Side-chain swaps in a minibinder against a phage Cro-like repressor

The starting design was a 90-residue helical minibinder, set against a phage Cro-like repressor from Lactobacillaceae with its second helix lying across the target's surface. Nothing was measured in the laboratory: every structure and effect described here came from a structure prediction model.

Target sequence: MPKINLSFIKKRRQSLGLNQSEMAKRLGMSSKSNYSRYETGIYTFDSTHVPLLAAALKVSMDSLYTRKVSNLETLSNIPAQREEAVK

Starting binder sequence: NNNGGGGPQVVPPEEWAENATDDDMETYAENLEDEEEVDPDDRKFFRFMRRAVRYLKRLKKKGLLSKQKLKVLRRLKKYLKRLRKKLAAQ

A model of the two together, with the target as the first chain:
Amino acid sequence: MPKINLSFIKKRRQSLGLNQSEMAKRLGMSSKSNYSRYETGIYTFDSTHVPLLAAALKVSMDSLYTRKVSNLETLSNIPAQREEAVK
Amino acid sequence: NNNGGGGPQVVPPEEWAENATDDDMETYAENLEDEEEVDPDDRKFFRFMRRAVRYLKRLKKKGLLSKQKLKVLRRLKKYLKRLRKKLAAQ
Repeated sequence: MPKINLSFIKKRRQSLGLNQSEMAKRLGMSSKSNYSRYETGIYTFDSTHVPLLAAALKVSMDSLYTRKVSNLETLSNIPAQREEAVK
Repeated sequence: NNNGGGGPQVVPPEEWAENATDDDMETYAENLEDEEEVDPDDRKFFRFMRRAVRYLKRLKKKGLLSKQKLKVLRRLKKYLKRLRKKLAAQ
């Protein structure tokens, strides 16, 4: 199953000049604190969030996901590097 | 206390802490500047962060934290203090 690319979401949000309060409003979330929990991976975005994320970030829904089985064999610097802990 | 019926899925604190980055801390720092209202989930979130900090402290005692993770731990403790004050003031 593909995962939501949190690093991409953060970078895209920042590049558009959107703050967390604006994202919360666009996603129907109660507070920017709630949004921050999703952006940092404490909460998991679900399928109801995906169309709203795409609209808010002006990207396709497909671009929100990492491709686990894609042909990204040269990507030691994969955008979804949240799982790579450095010792 | 999280039954999963309509609430968000929550990642285990220790798993989250293993993957937490300075970018995550930047997101929290950005968020702290003007937050006045207590969010309904702030108390659960406080407990989440306490477990995350406790996990990182255990790794630090064992000499298992990278330089980057020591920075994350420092910033997380700061955020936890702010959150504690927010909850106590309300």

On that second helix, Thr27 and Tyr28 rested against target Ser36 and Thr40, and Asn31 hydrogen-bonded to target Ser36. Acidic binder residues formed salt bridges with basic target residues: Glu26 with Lys10, Glu30 with Arg13, Asp34 with Lys32, and Asp39 and Asp42 with Arg37. The binder's N-terminal loop paired backbone to backbone with a target loop, where binder Pro8 and Val10 met target Tyr43, while binder Val11, Trp16, Phe45 and Phe48 gathered around target Ile42. Each mutant was made from, and compared with, the best design so far, called the current lead.

The first mutant carried Q68E, and computed binding went up. Neither glutamine nor glutamate at this site in the binder's fourth helix made a lasting target contact. Elsewhere, binder Asp23 replaced Glu26 as the salt-bridge partner of target Lys10, binder Tyr28 reached target Ile42, and binder Glu35 hydrogen-bonded to target Ser33. Extra negative charge may have suited this basic surface, but no direct contact explained the gain. The mutant became the current lead.

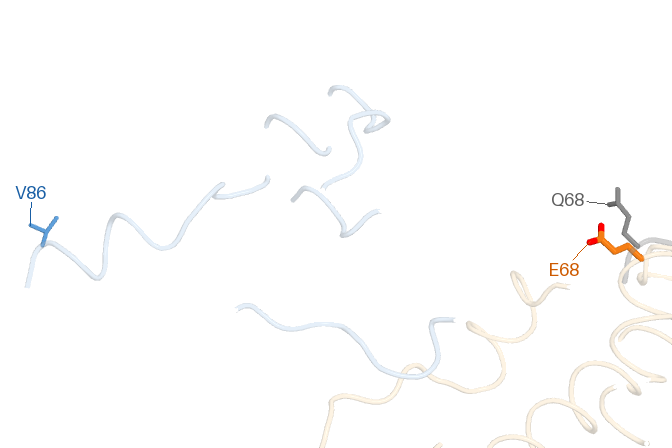
The Q68E swap, with the old side chain in gray, the new one in orange and target Val86 in blue. Only one of the repeated predictions is pictured each time, with dashes for its possible hydrogen bonds; the description keeps to bonds found in a majority of the models.

T27I with N31S, both in the second helix, was predicted to destabilize the complex. Binder Thr27 had only grazed the target in the current lead, whereas isoleucine pressed against target Lys10, Ser36, Glu39 and Thr40. The shorter serine gave up Asn31's hydrogen bond to target Ser36. A greasy side chain among polar groups may have been costly, but the two effects could not be separated, and the pair was dropped.

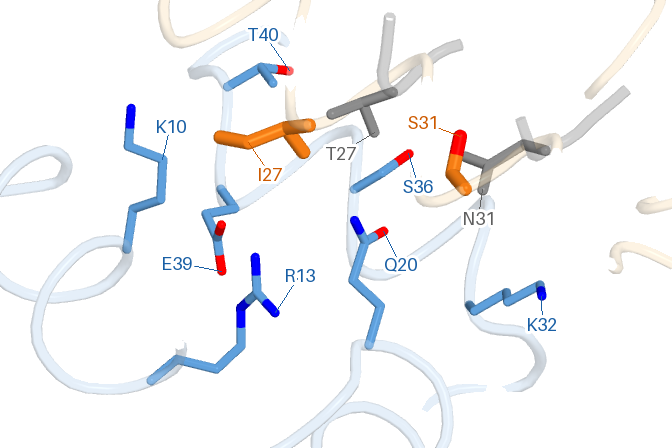
T27I and N31S, with target Lys10, Arg13, Gln20, Lys32, Ser36, Glu39 and Thr40.

Computed binding went down sharply with D23W and N31L, in the same helix. Tryptophan lay against target Lys10 and Lys11 but could not keep the aspartate's salt bridge to Lys10. Leucine touched target Lys32, Ser33 and Ser36 without the asparagine's hydrogen bond. Both swaps exchanged a polar interaction for nonpolar bulk, probably a poor trade on this surface, and neither was kept.

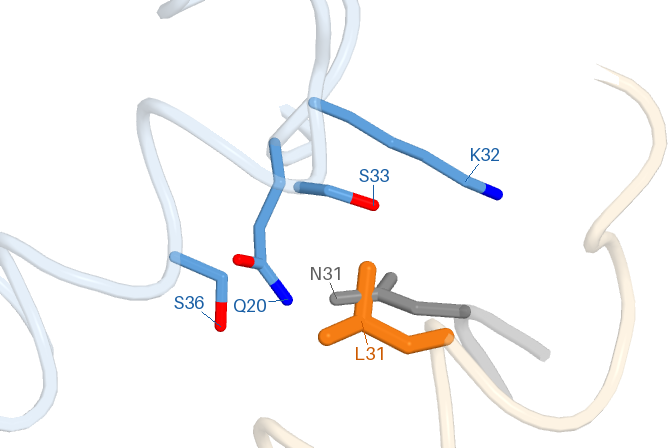
N31L, with target Gln20, Lys32, Ser33 and Ser36.

Y28L together with N31S was predicted to stabilize the complex. Leucine stayed against target Thr40 but lacked the tyrosine's hydrogen bond to it and its reach to target Ile42, while serine again only brushed the target. Along the same helix, binder Glu26 and Thr27 recovered their bonds to target Lys10, so smaller side chains may have let the helix settle better. N31S had now appeared in both a loss and a gain, leaving its own contribution unclear. Both swaps joined Q68E in the current lead.

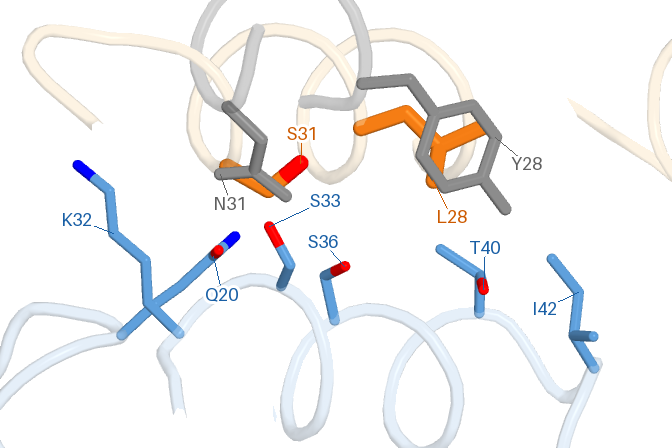
N31S and Y28L, with target Gln20, Lys32, Ser33, Ser36, Thr40 and Ile42.

The next mutant, S31T with E33L, lowered computed binding. Threonine made firmer contact with target Lys32 and Ser33, but leucine lost the hydrogen bond that binder Glu33 had made through its backbone to target Lys32. The salt bridges from binder Glu26 and Glu30 also disappeared, suggesting that changes at this end of the second helix had disturbed the rest. The current lead stood.

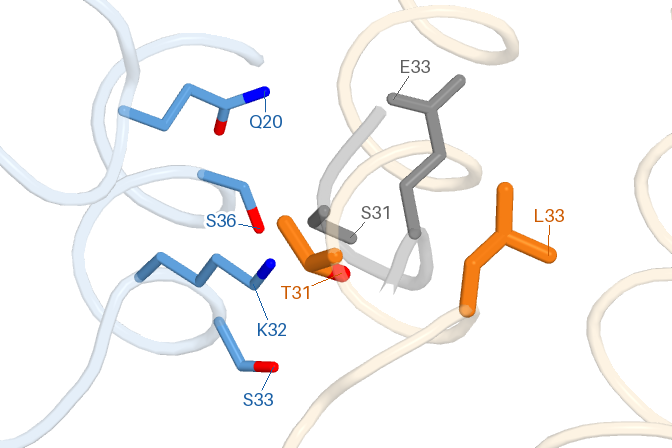
S31T and E33L, with target Gln20, Lys32, Ser33 and Ser36.

Combining P8F and D23T was predicted to destabilize the complex. In the binder's N-terminal loop, phenylalanine kept the proline's contact with target Tyr43 and added target Tyr38. Threonine kept the backbone hydrogen bond to target Lys10 and also leaned against that residue. These contacts did not explain the decline, though losing proline's stiffness or aspartate's charge might have. Both swaps were discarded.

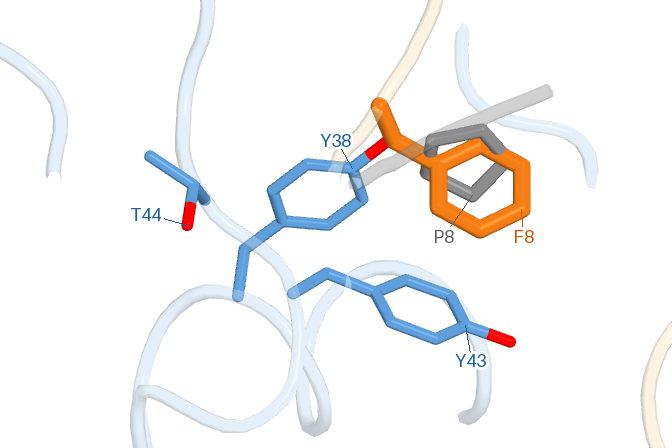
P8F, with target Tyr38, Tyr43 and Thr44.

With D24Q and S31F, both in the second helix, computed binding went down. Glutamine added a hydrogen bond to the backbone of target Thr40, and phenylalanine covered target Lys32, Ser33 and Ser36. Meanwhile, binder Asp23 and Thr27 lost their hydrogen bonds to target Lys10. The local gains may have come at the expense of the helix's overall fit, and the mutant was set aside.

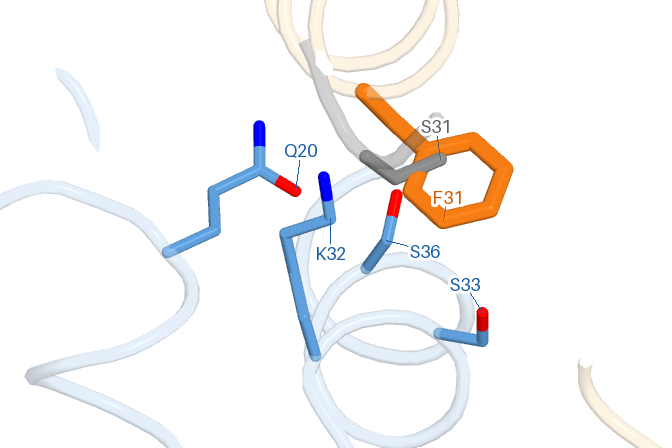
S31F, with target Gln20, Lys32, Ser33 and Ser36.

E30L plus E33S was predicted to destabilize the complex greatly. Binder Glu30 had formed a salt bridge with target Arg13 and a hydrogen bond with target Gln20, neither of which a leucine side chain can make. Serine lost the backbone link to target Lys32, and farther along the helix binder Asp23 and Glu26 lost their bonds to target Lys10. Removing two acids facing a basic surface was a plausible cause, and the current lead kept both glutamates.

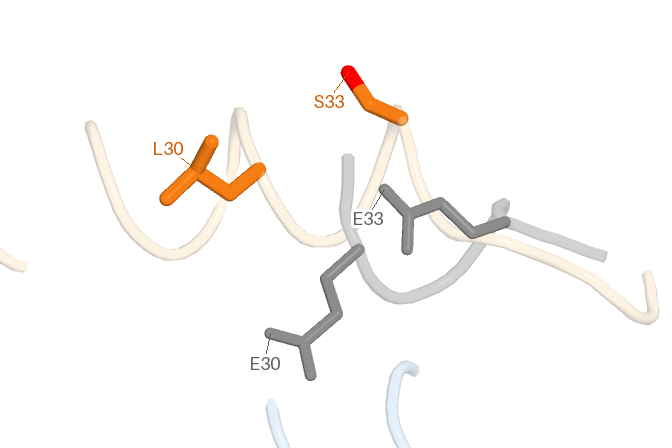
E30L and E33S, with the old binder laid onto the new pose and no target residue close enough to be drawn.

The single swap K86Q sent computed binding far down. Binder Lys86, in the fourth helix, had only skimmed target Ser33, and glutamine found no lasting partner. Elsewhere, binder Glu26 lost its salt bridge to target Lys10, and binder Thr27 lost contact with target Gln20 and Ser36. The effect seemed indirect, since so faint a local contact could hardly explain its size. The lysine stayed.

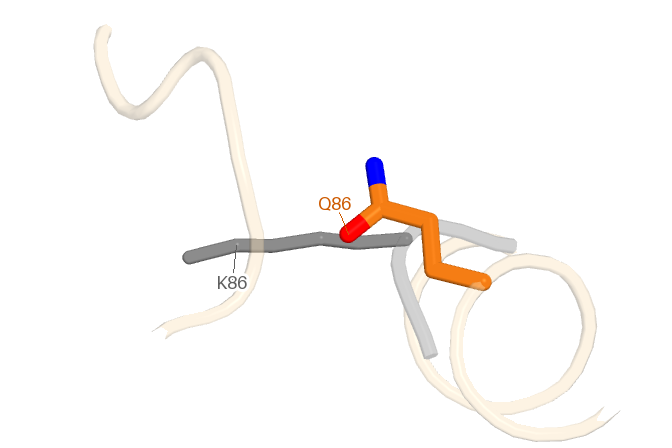
K86Q, with the old binder laid onto the new pose and no target residue near enough to be drawn.

D23H, also tried alone, was predicted to destabilize the complex. Histidine kept the same backbone hydrogen bond to target Lys10, so the contacts offered no explanation. However, like tryptophan and threonine before it, histidine removed a negative charge near that lysine, and opposite charges attract even without a steady salt bridge. Binder Asp23 was retained.

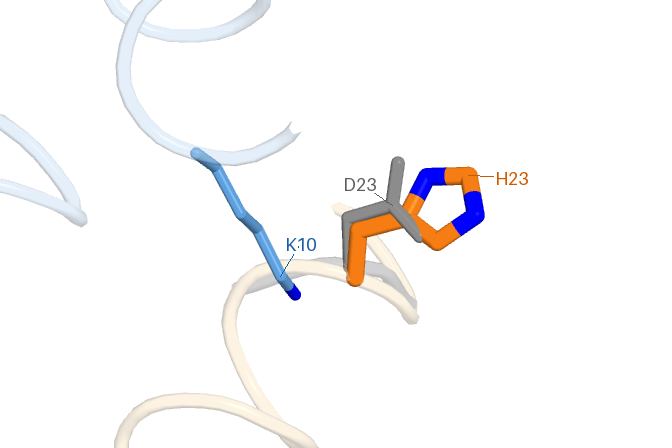
D23H, with target Lys10.

V10I and F48Y together raised computed binding. In the N-terminal loop, the slightly larger isoleucine still met target Tyr43, and in the third helix, tyrosine still set a ring against target Ile42. The main change lay elsewhere, as the binder's loop residue Glu37 gained hydrogen bonds to target Ser31 and the backbone of target Ser33. These conservative swaps may have adjusted how the binder sat, though neither could be credited alone. Both entered the current lead.

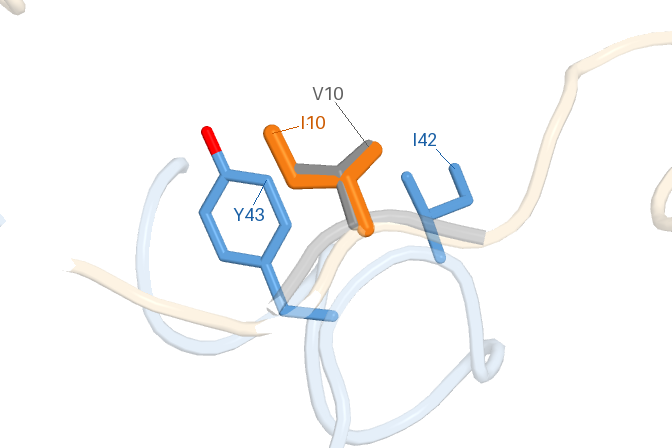
V10I, with target Ile42 and Tyr43.

For S31N with E37R, computed binding dropped steeply. The restored binder Asn31 hydrogen-bonded to target Gln20, Lys32 and Ser33, and binder Asp34 formed a salt bridge with target Lys32. Arginine, however, lost all of Glu37's contacts with target Ser31, Lys32 and Ser33. Reversing a charge beside a target lysine may have outweighed the new bonds. The current lead was unchanged.

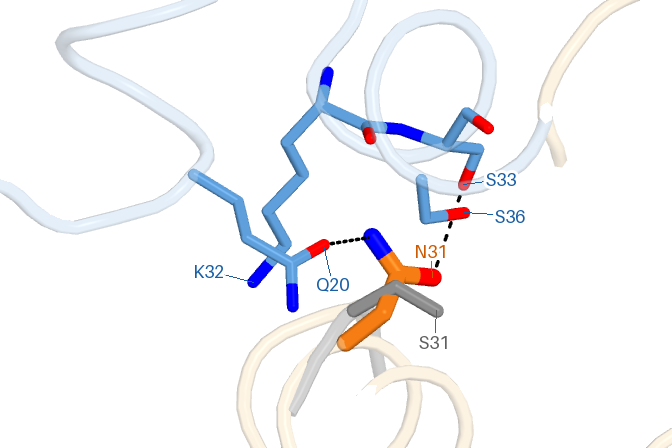
S31N, with target Gln20, Lys32, Ser33 and Ser36.

T27I paired with Y48F was predicted to destabilize the complex severely. By now binder Thr27 was hydrogen-bonding to target Lys10 and Glu39, and isoleucine filled the same site without a hydroxyl to do so. Binder Glu30 also lost its salt bridge to target Arg13, while phenylalanine touched target Ile42 as tyrosine had. Both mutants containing T27I had fared poorly, which suggested a preference for a polar residue there without proving it. Neither swap was adopted.

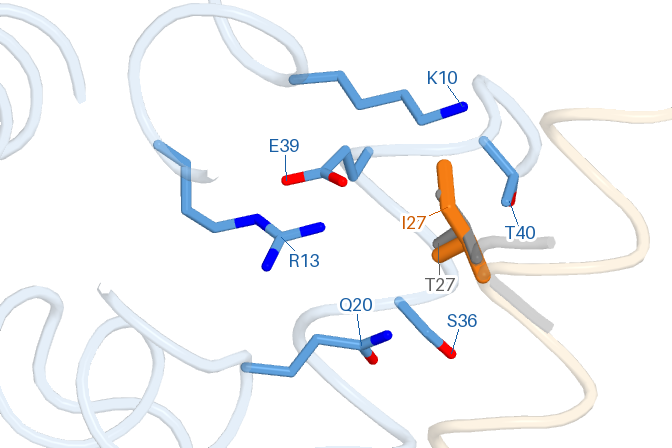
T27I, with target Lys10, Arg13, Gln20, Ser36, Glu39 and Thr40.

When E37R was combined with Y48F, computed binding went down. Arginine again failed to hold target Ser31, Lys32 and Ser33, whereas the ring at binder position 48 remained on target Ile42. The contacts pointed to the charge reversal as the likelier cause, although a cost from losing the tyrosine could not be excluded. This pair was also left behind.

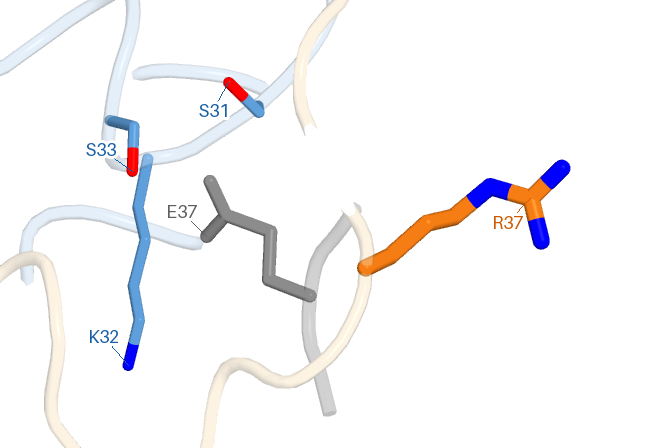
E37R, with target Ser31, Lys32 and Ser33.

K44R and E68R, in the third and fourth helices, were predicted to destabilize the complex by a wide margin. Neither position had a steady target partner before or after, yet the binder shifted on the target and its second helix lost bonds to target Lys10 and Gln20. K44R preserved charge while E68R reversed it, so repulsion from the basic surface was a reasonable inference, consistent with the earlier Q68E result. The current lead remained in place.

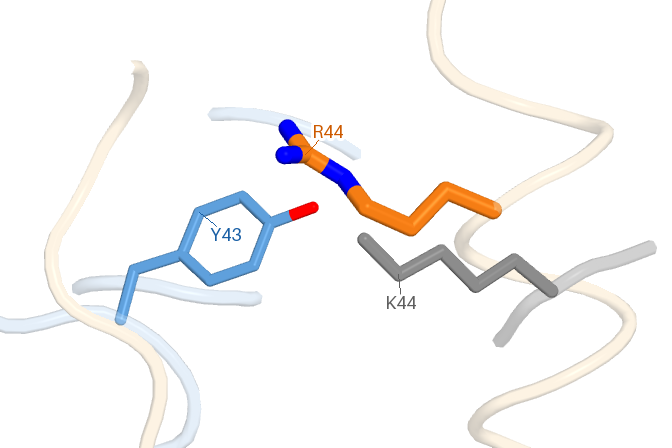
K44R, with target Tyr43.

D41E with F45L, both in the third helix, left computed binding about the same. Where aspartate had made only glancing contact, glutamate hydrogen-bonded through its backbone to target Arg37. Leucine scarcely reached target Arg37 and Ile42, against which the phenylalanine ring had rested. Binder Glu37 lost its hydrogen bonds, while binder Glu33 and Asp42 gained bonds to target Lys32 and Ser33, respectively. Gains and losses may have cancelled, and the swaps were not carried forward.

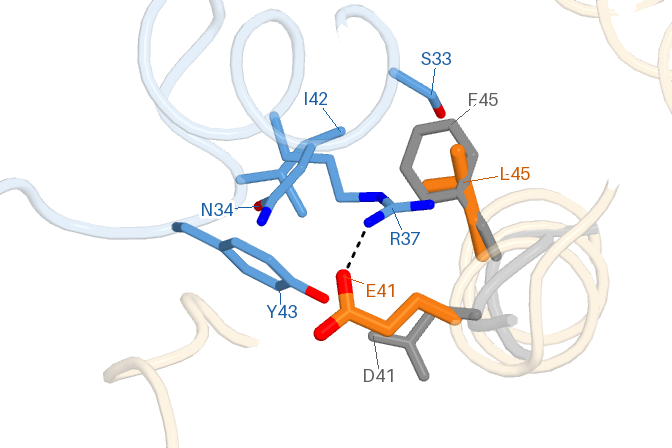
F45L and D41E, with target Ser33, Asn34, Arg37, Ile42 and Tyr43.

The best design overall therefore carried V10I, Y28L, N31S, F48Y and Q68E. Its computed binding was far above that of the starting design, and its interface was predicted with confidence.

Final binder sequence: NNNGGGGPQIVPPEEWAENATDDDMETLAESLEDEEEVDPDDRKFFRYMRRAVRYLKRLKKKGLLSKEKLKVLRRLKKYLKRLRKKLAAQ

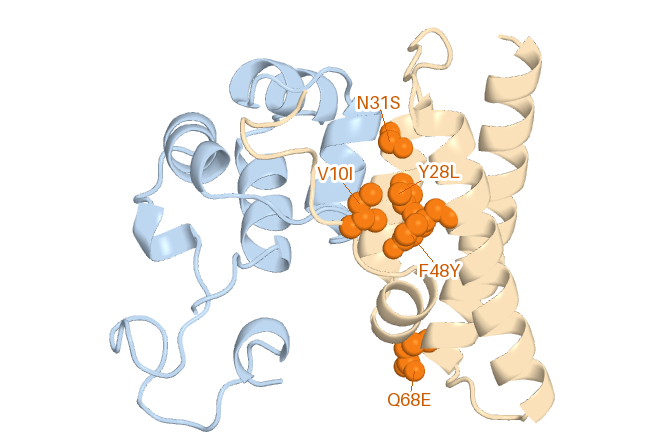
The whole final complex, with the target in pale blue, the binder in pale orange and the side chains that differ from the start as orange spheres.

The predictions favored an acidic binder face against the target's basic residues: Asp23 and Glu26 at target Lys10, Glu30 at target Arg13, Glu37 at target Ser31 to Ser33, and Asp39 and Asp42 at target Arg37. On the second helix, they favored a hydrogen-bonding threonine at position 27, with leucine at 28 and a small serine at 31 as a pair. Nonpolar and aromatic side chains sat on the target's loop, with binder Pro8 and Ile10 on target Tyr43 and binder Val11, Trp16, Phe45 and Tyr48 around target Ile42, beside the backbone pairing made by binder Gln9 and Val11. Several of these positions were never varied, and most others changed only in pairs.

The predictions disfavored removing or reversing the acids tested and placing bulky nonpolar groups at binder positions 23, 27 or 31, even when these added contact. They also favored keeping binder Glu68 and Lys86, which influenced computed binding despite having little or no contact with the target.